Substitutions in a nanobody against methionine-tRNA ligase

The target, a bacterial methionine-tRNA ligase or possibly one domain of it: MATIDDFHKIEMKVGTIISTEEIEGSDKLLKLKVDFGEESPRQVLSGIKNKVSTEALVGKQFPFVTNLEPRKMMGLESQAMILGAGDGEVFALFNPTNEVPSGTKLK

The starting nanobody: EVQLVESGGGLVQAGGSLRLFCAASGFSVSNSYTAWLRQAPGKRREWVAYINSWGGTYYADSVRDRFTISRDNAKNTVSLQMNSLKPEDTAIYFCAAREVRRGRGLSPSERLLHWGQGTQVTVSS

Co-folded model of the target and the binder:
């Protein structure tokens, strides 16, 4: 059973998606530029290309895990992970009920 | 109804400067995501600069230290100051905005991403 201390090992923050870009050679990955209130935006790769429209992403806020080791995929670095729910046919992302500052911590 | 109108484009010599304006109506720029993007001939549209609703600014690597995005709440405009222009900065420049709600929730479906028509910037060598 997880403890509250275990939960605190994962850092989750609200990010604002600045832009999306398709990745050449991938049917599933999107490249996101995400504002977390840091000096520069992070690059995030996510397999959501066929699951959501660009209009549902750009300029909106979503929860991300922000303290995983960066991953490389298709020669690009992913510096956070967007939270999603579902298993293919059923898929959803999450938005805050109100806008908060980019980088606001989930707890 | 939301409208965005870009202006300030034109022809400029390499090394020169230009200032673009994005005038908004139907919403307040102080409560918005606002970005400048550009599209050069034969290339995909790329983001250039972004200002969030709390005033944080971010820039693409290719324009960092040369371009400055700023917001004038009194005139309800967002501008892009472009210095040290290069021929590779030649593009149609678009502003895009989404109104955001702070404090109390509103239906997100009512806040679509809006685009201006674009303004041409041409940098001659």
């Amino acid at each position: 059973m997880a403890t509250i201390d275990d939960f605190h090992k994962i850092e989750m923050k609200v990010g604002t998606i600045i832009s999306t870009e398709e990745i050449e050679g991938s049917d599933k990955l999107l490249k996101l530029k995400v504002d977390f209130g840091e000096e520069s935006p992070r690059q995030v790769l996510s397999g959501i290309k066929n699951k959501v429209s660009t209009e549902a992403l750009v300029g909106k806020q979503f929860p991300f895990v922000t303290n995983l080791e960066p991953r490389k995929m298709m020669g690009l670095e992913s510096q956070a992970m967007i939270l999603g729910a579902g298993d293919g046919e059923v898929f959803a992302l999450f938005n805050p009920t109100n806008e908060v500052p980019s980088g606001t911590k989930l707890k | 109804e939301v409208q965005l109108v870009e202006s300030g484009g034109g022809l400029v010599q390499a090394g020169g400067s230009l200032r673009l304006f994005c005038a908004a109506s139907g919403f307040s720029v102080s409560n918005s995501y606002t970005a400048w993007l550009r599209q050069a001939p034969g290339k995909r549209r790329e983001w250039v600069a972004y200002i969030n609703s709390w005033g944080g600014t971010y820039y693409a690597d290719s324009v960092r230290d040369r371009f400055t995005i700023s917001r004038d709440n009194a005139k309800n405009t967002v501008s892009l100051q472009m210095n040290s222009l290069k021929p590779e900065d030649t593009a149609i420049y678009f502003c895009a905005a989404r109104e955001v709600r702070r404090g109390r929730g509103l239906s997100p479906s009512e806040r679509l991403l809006h685009w201006g028509q674009g303004t041409q910037v041409t940098v001659s060598s």

The site centres on the target's strand residues Thr16 to Ser19, Asp35 and Gly59 to Gln61. Around them lie Glu55 in a helix and the loop residues Glu38 to Pro41, Val58 and Thr97 to Ser102, so the surface mixes acidic side chains with hydrophobic patches. Numbering is sequential along each chain and follows no antibody scheme.

Every structure and effect on binding here is a computed estimate, presumably reasonable but never measured. Each variant is made from the working design, the best so far, and compared with it. At first this is the starting nanobody, which has no reliable predicted placement on the target.

Is the predicted effect of Tyr33→His + Trp54→Tyr + Val100→Thr on affinity positive, negative or null? Negative. The substitutions shrink aromatic side chains in CDR1 and CDR2 and add a hydroxyl in CDR3. Neither design docks convincingly, so contacts cannot explain the loss, and no one change can be blamed.

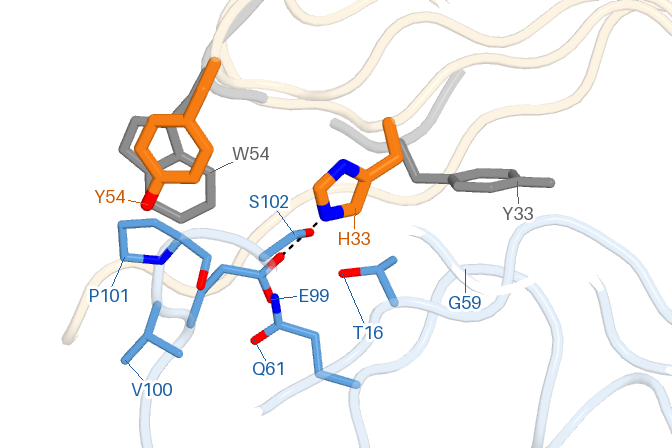
Tyr33→His + Trp54→Tyr with target Thr16, Gly59, Gln61 and Glu99 to Ser102, showing old side chains in gray, new ones in orange and target residues in blue. Only one of the repeated predictions is pictured each time, with dashes for its possible hydrogen bonds; only those that persist from model to model count as bonds in the text.

If Tyr33→Asn is made, would you expect a stronger or a weaker binder? Weaker, by prediction. A short amide replaces the CDR1 ring. The placement remains uncertain, so this only suggests that something about tyrosine is useful here.

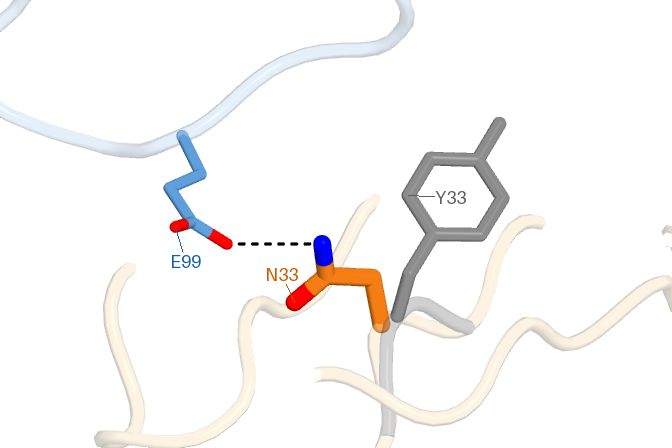
An overlay of Tyr33→Asn, with target Glu99.

Relative to the working design, is the Ser53→Ala variant modelled as a tighter or a looser binder? Looser. Alanine removes a hydroxyl from CDR2, which may cost a polar interaction, but there is no dependable structure in which to identify one.

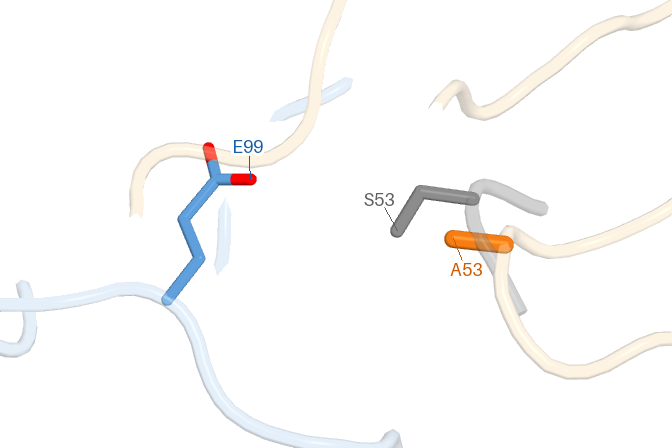
Ser53→Ala with target Glu99.

Is Val100→Asn expected to enhance or reduce affinity? It is expected to enhance it, and this becomes the working design. The nanobody now takes a definite position on the target, although its new CDR3 asparagine makes no consistent contact there. Direct contacts therefore leave the gain unexplained.

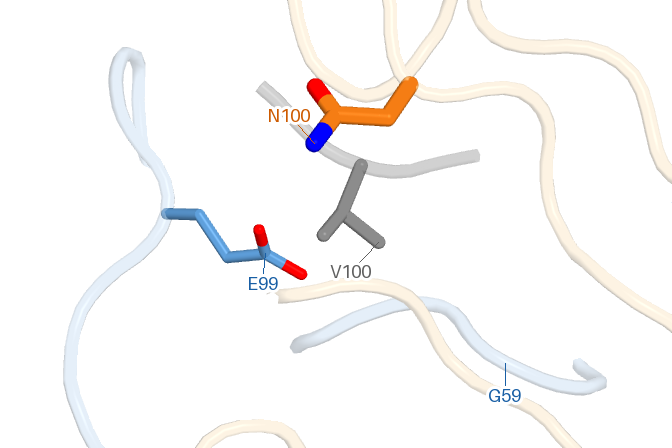
The binder's Val100→Asn with target Gly59 and Glu99.

What is your call on Pro108→Ser: keep, cut or indifferent? Keep; predicted binding improves greatly. The CDR3 proline rests against target Asn98, whereas serine has no lasting partner. Elsewhere, however, binder Asn100 gains a hydrogen bond to target Glu99. Proline restricts the backbone, so removing it may let the loop settle into a better shape.

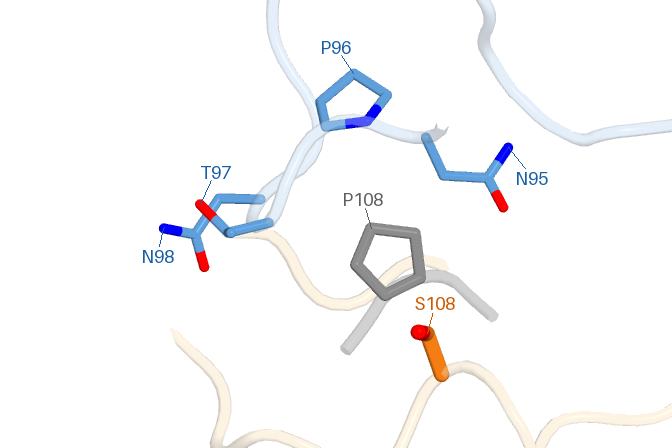
Pro108→Ser with target Asn95 to Asn98.

Does Tyr33→His + Tyr50→Trp + Trp54→Arg have a positive, negative or null effect on computed affinity? Negative. In the working design, Tyr33 hydrogen-bonds to the backbone of target Ile18 and lies against target Ile18, Val58 and Gly59. Binder Tyr50 contacts target Ile18 and hydrogen-bonds to target Asp35, while binder Trp54 covers target Glu99 to Pro101.

The variant docks differently. Its His33 only grazes target Glu38 and Glu39, and its Arg54 forms a salt bridge with that Glu39. Its Trp50 meets target Ile18, Ser40 and Pro41 and hydrogen-bonds to the Glu39 backbone. These new interactions apparently fail to repay the loss of the old arrangement.

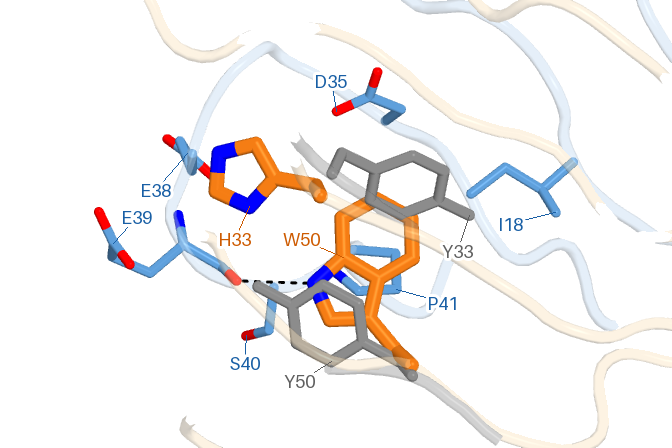
An overlay of Tyr33→His + Tyr50→Trp, with target Ile18, Asp35 and Glu38 to Pro41.

Would Arg98→Tyr give a stronger or a weaker binder? A much weaker one is predicted. This CDR3 arginine hydrogen-bonds to the backbones of target Glu55 and Val58, forms a salt bridge with that glutamate, and lies along target Gly59 and Lys60 despite the lysine's like charge. Tyrosine has neither the charge nor the several hydrogen-bond donors, which may be why the variant has no reliable placement.

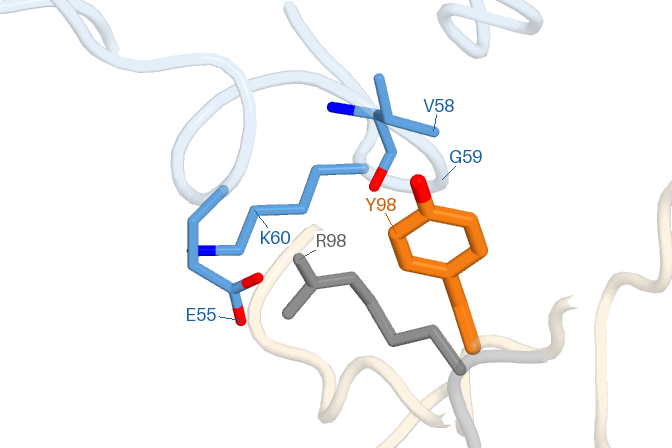
An overlay of Arg98→Tyr, with target Glu55 and Val58 to Lys60.

Compared with the working design, does the Asn100→Val variant bind more tightly or more loosely? Far more loosely, in the prediction. The restored valine still touches target Glu99 but cannot hydrogen-bond to it as asparagine does. An amide seems a better neighbour for this carboxylate than a branched hydrocarbon, and Asn100 stays.

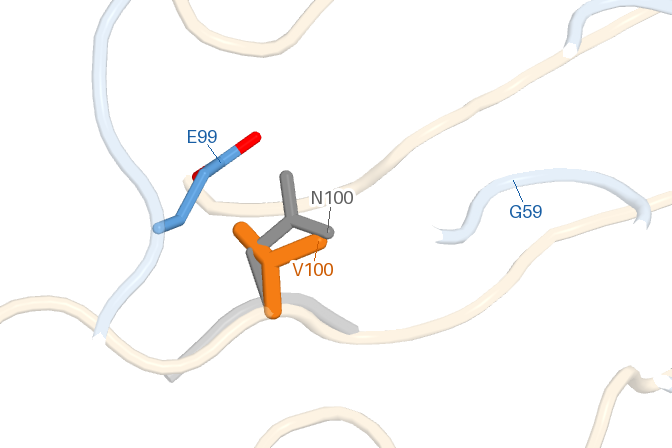
The binder's Asn100→Val with target Gly59 and Glu99.

Should Tyr50→Asn enhance affinity or reduce it? It is expected to reduce it sharply. The CDR2 tyrosine sits against target Ile18 and Asp35 and hydrogen-bonds to the aspartate. Asparagine can also donate a hydrogen bond, but is probably too short to serve both partners, and the docking becomes uncertain.

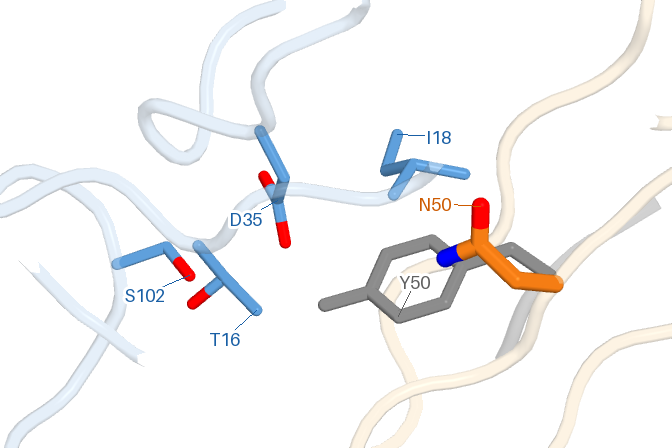
An overlay of Tyr50→Asn, with target Thr16, Ile18, Asp35 and Ser102.

Keep, cut or indifferent: where does Tyr33→His + Arg98→His + Arg102→Asn fall? Cut; predicted binding is much worse, and no trustworthy complex emerges. Binder Arg102 only brushes target Glu99, whereas binder Tyr33 and Arg98 both hydrogen-bond to the target's backbone. Losing those two is the likelier cause, though a joint change cannot apportion the damage.

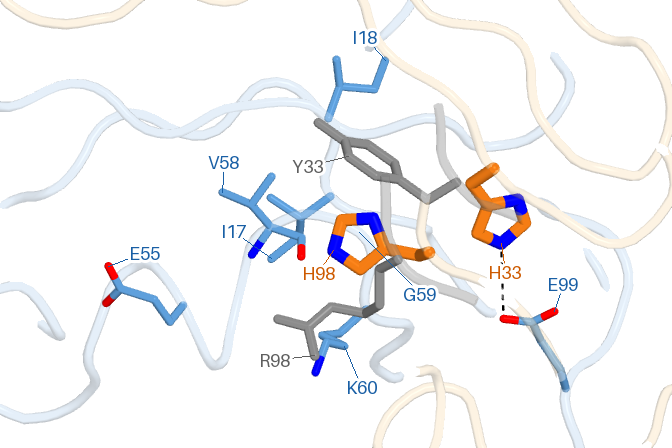
Tyr33→His + Arg98→His with target residues including Ile18, Glu55 and Val58 to Lys60.

Is the modelled effect of Tyr58→Leu on affinity positive, negative or null? Positive, so leucine is carried forward. The CDR2 tyrosine hydrogen-bonds to target Asp35 and the backbone of target Glu38. Leucine gives up both bonds but keeps the packing against target Asp35, Ser40 and Pro41.

Meanwhile the binder's framework Trp47 gains contact with target Pro41, and its Tyr50 with target Thr16. The smaller side chain may let its neighbours fit more closely. Hydrogen bonds can also be worth less than they look, because water offers alternatives.

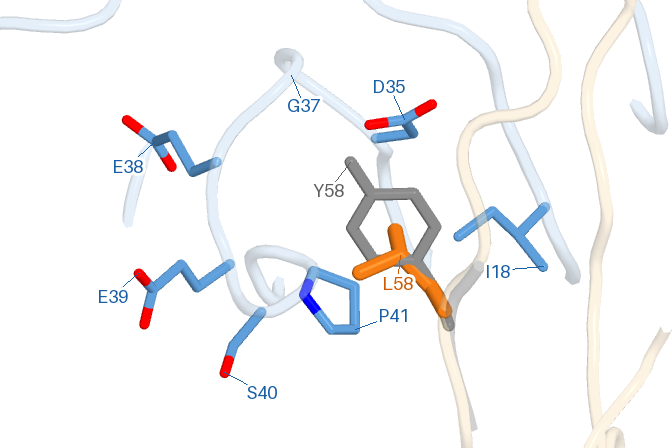
Tyr58→Leu with target Ile18, Asp35 and Gly37 to Pro41.

With Arg98→Thr, would you call the result a stronger or a weaker binder? Much weaker, as computed. Threonine keeps only the contact with target Gly59 and loses the backbone hydrogen bonds to target Glu55 and Val58. Other CDR3 residues find partners: Ser108 and Ser109 engage target Lys60, and Arg111 forms a salt bridge with target Glu99. Even together, these do not seem to replace the long reach of binder Arg98.

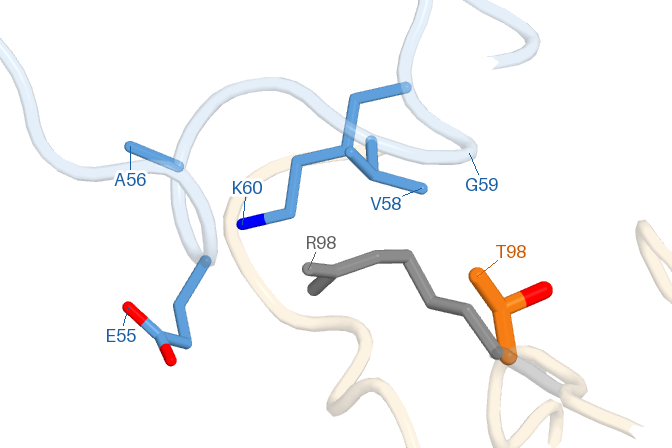
Arg98→Thr with target Glu55, Ala56 and Val58 to Lys60.

Against the working design, is Gly103→Thr + Arg111→Tyr + Leu112→Arg a tighter or a looser binder? It is predicted to be tighter, and all three CDR3 substitutions are adopted. Thr103, like the glycine, only skims target Asn98. Binder positions 111 and 112 have no steady partners beforehand; now Tyr111 lies against target Lys60 and Arg112 lightly touches target Glu55.

A ring can pack along lysine's hydrocarbon stem, and a positive charge suits a nearby glutamate. Either may help, but none of the substitutions can be credited alone. The gain comes even though binder Ser53 loses a hydrogen bond to target Glu99.

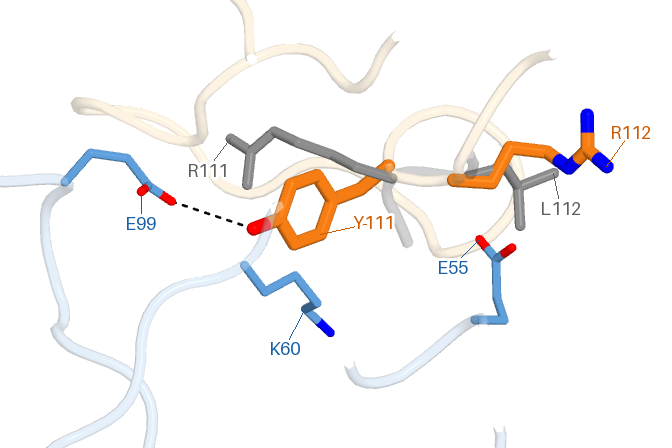
Arg111→Tyr + Leu112→Arg with target Glu55, Lys60 and Glu99.

Is Tyr50→Leu expected to be affinity-enhancing or affinity-reducing? Strongly reducing, by prediction. The tyrosine spans target Thr16, Ile18 and Asp35 and hydrogen-bonds to the last; with leucine, the nanobody finds no convincing position. Since both a small polar residue and an aliphatic one fare badly, this spot probably needs the ring's reach together with its hydroxyl.

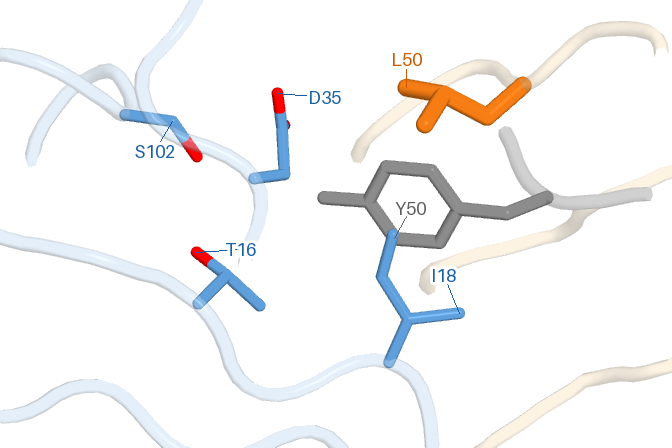
Tyr50→Leu with target Thr16, Ile18, Asp35 and Ser102.

Would you keep Arg112→Asn, cut it or be indifferent? Cut; modelled binding worsens. The light contact with target Glu55 disappears, and although binder Ser53 and Asn100 gain hydrogen bonds to target Glu99, these do not make up the difference. Arginine may contribute through charge attraction, which needs little direct contact.

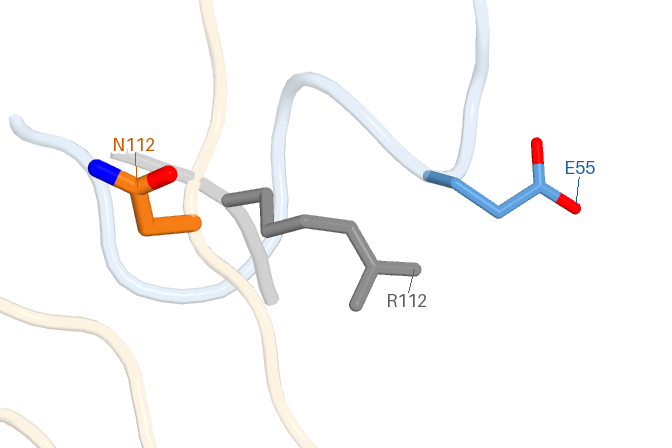
Arg112→Asn with target Glu55.

Is the effect of Leu58→Ile + Arg98→Gln + Asn100→Leu positive, negative or null? Strongly negative for predicted affinity, with no reliable docking. The changes affect binder Leu58 against target Asp35, Ser40 and Pro41, binder Arg98 with its bonds to target Glu55 and Val58, and binder Asn100 beside target Glu99. Earlier variants make the lost arginine a suspect, but the other two may contribute.

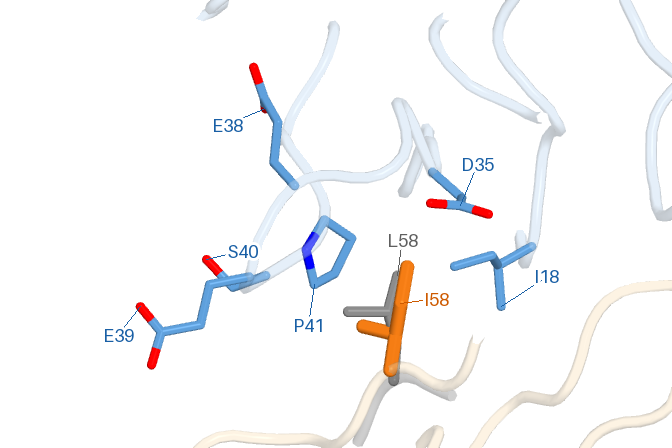
Leu58→Ile with target Ile18, Asp35 and Glu38 to Pro41.

If Tyr33→Gln + Trp54→Glu + Leu58→Ile is made, is the binder stronger or weaker? It is computed to be far weaker, and its placement is uncertain. One lost ring covers target Ile18, Val58 and Gly59, and the other target Glu99 to Pro101, where a new glutamate could also be repelled. Isoleucine appears at binder position 58 only in combinations, so its own effect is unknown.

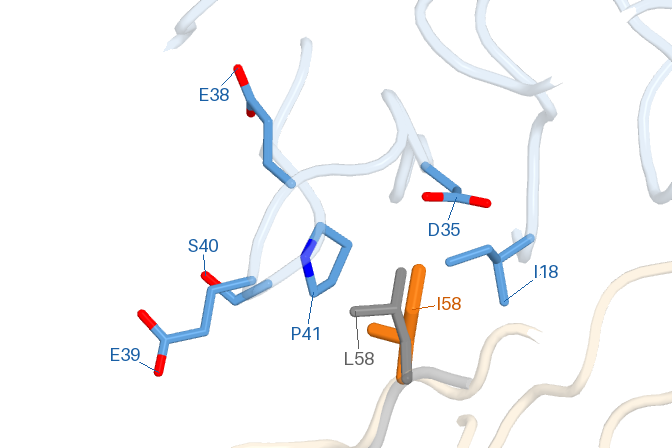
This variant's Leu58→Ile with target Ile18, Asp35 and Glu38 to Pro41.

Relative to the working design, is Trp54→Met + Arg101→Tyr + Arg102→His tighter or looser? Looser, as modelled. Of the tryptophan's three partners, methionine keeps only target Pro101. Both CDR3 arginines make just glancing contacts; in their place, Tyr101 skims target Asn95 to Asn98 and His102 rests on target Asn98. Binder Ser53 gains a hydrogen bond to target Glu99, but binder Tyr111 leaves target Lys60. Reduced aromatic packing is a plausible cause, though the substitutions are not separated.

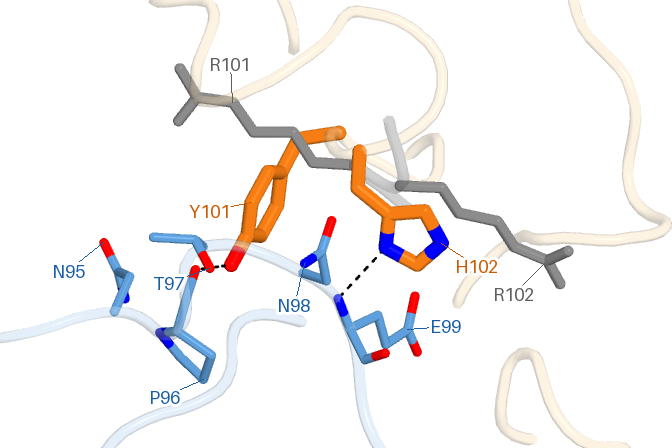
Arg101→Tyr + Arg102→His with target Asn95 to Glu99.

The best design overall carries Tyr58→Leu + Val100→Asn + Gly103→Thr + Pro108→Ser + Arg111→Tyr + Leu112→Arg. It is predicted to bind far better than the starting nanobody, and its interface is modelled with confidence.

Its sequence: EVQLVESGGGLVQAGGSLRLFCAASGFSVSNSYTAWLRQAPGKRREWVAYINSWGGTLYADSVRDRFTISRDNAKNTVSLQMNSLKPEDTAIYFCAARENRRTRGLSSSEYRLHWGQGTQVTVSS

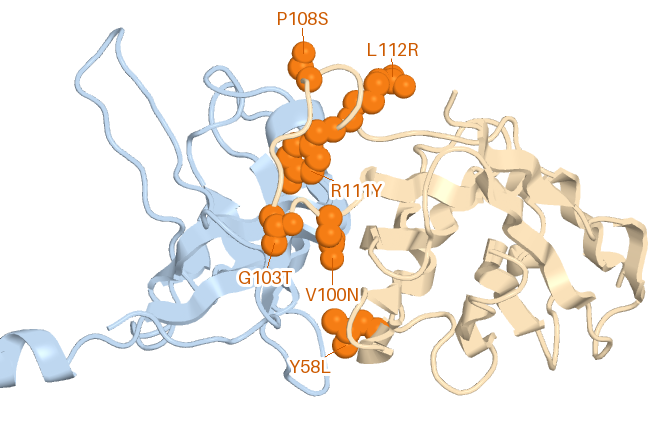
The whole final complex, with the target in pale blue, the binder in pale orange and side chains that differ from the start as orange spheres.

The predictions favor a binder built around Tyr33, Tyr50 and Arg98. Both tyrosines cover target Ile18 while making a hydrogen bond, Tyr33 to that residue's backbone and Tyr50 to target Asp35. Arg98 supplies a long, positive hydrogen-bond donor for target Glu55 and the backbone of target Val58. Binder Trp54 offers a broad ring to target Glu99 to Pro101, although it is replaced only in combinations. Binder Trp47 packs around target Ile18 and Pro41, Asn52 bonds to target Asp35, and Leu113 meets target Glu55 and Val58; these three are untested.

Around this core, the predictions prefer leucine to tyrosine at binder position 58, asparagine to valine at 100 beside target Glu99, and serine to proline at 108. They also favor arginine over asparagine at 112 near target Glu55, with Tyr111 against target Lys60 as part of a beneficial group. They argue against shrinking the aromatic residues, replacing Arg98 or removing the Ser53 hydroxyl, and against giving up a central contact in exchange for new ones at the edge.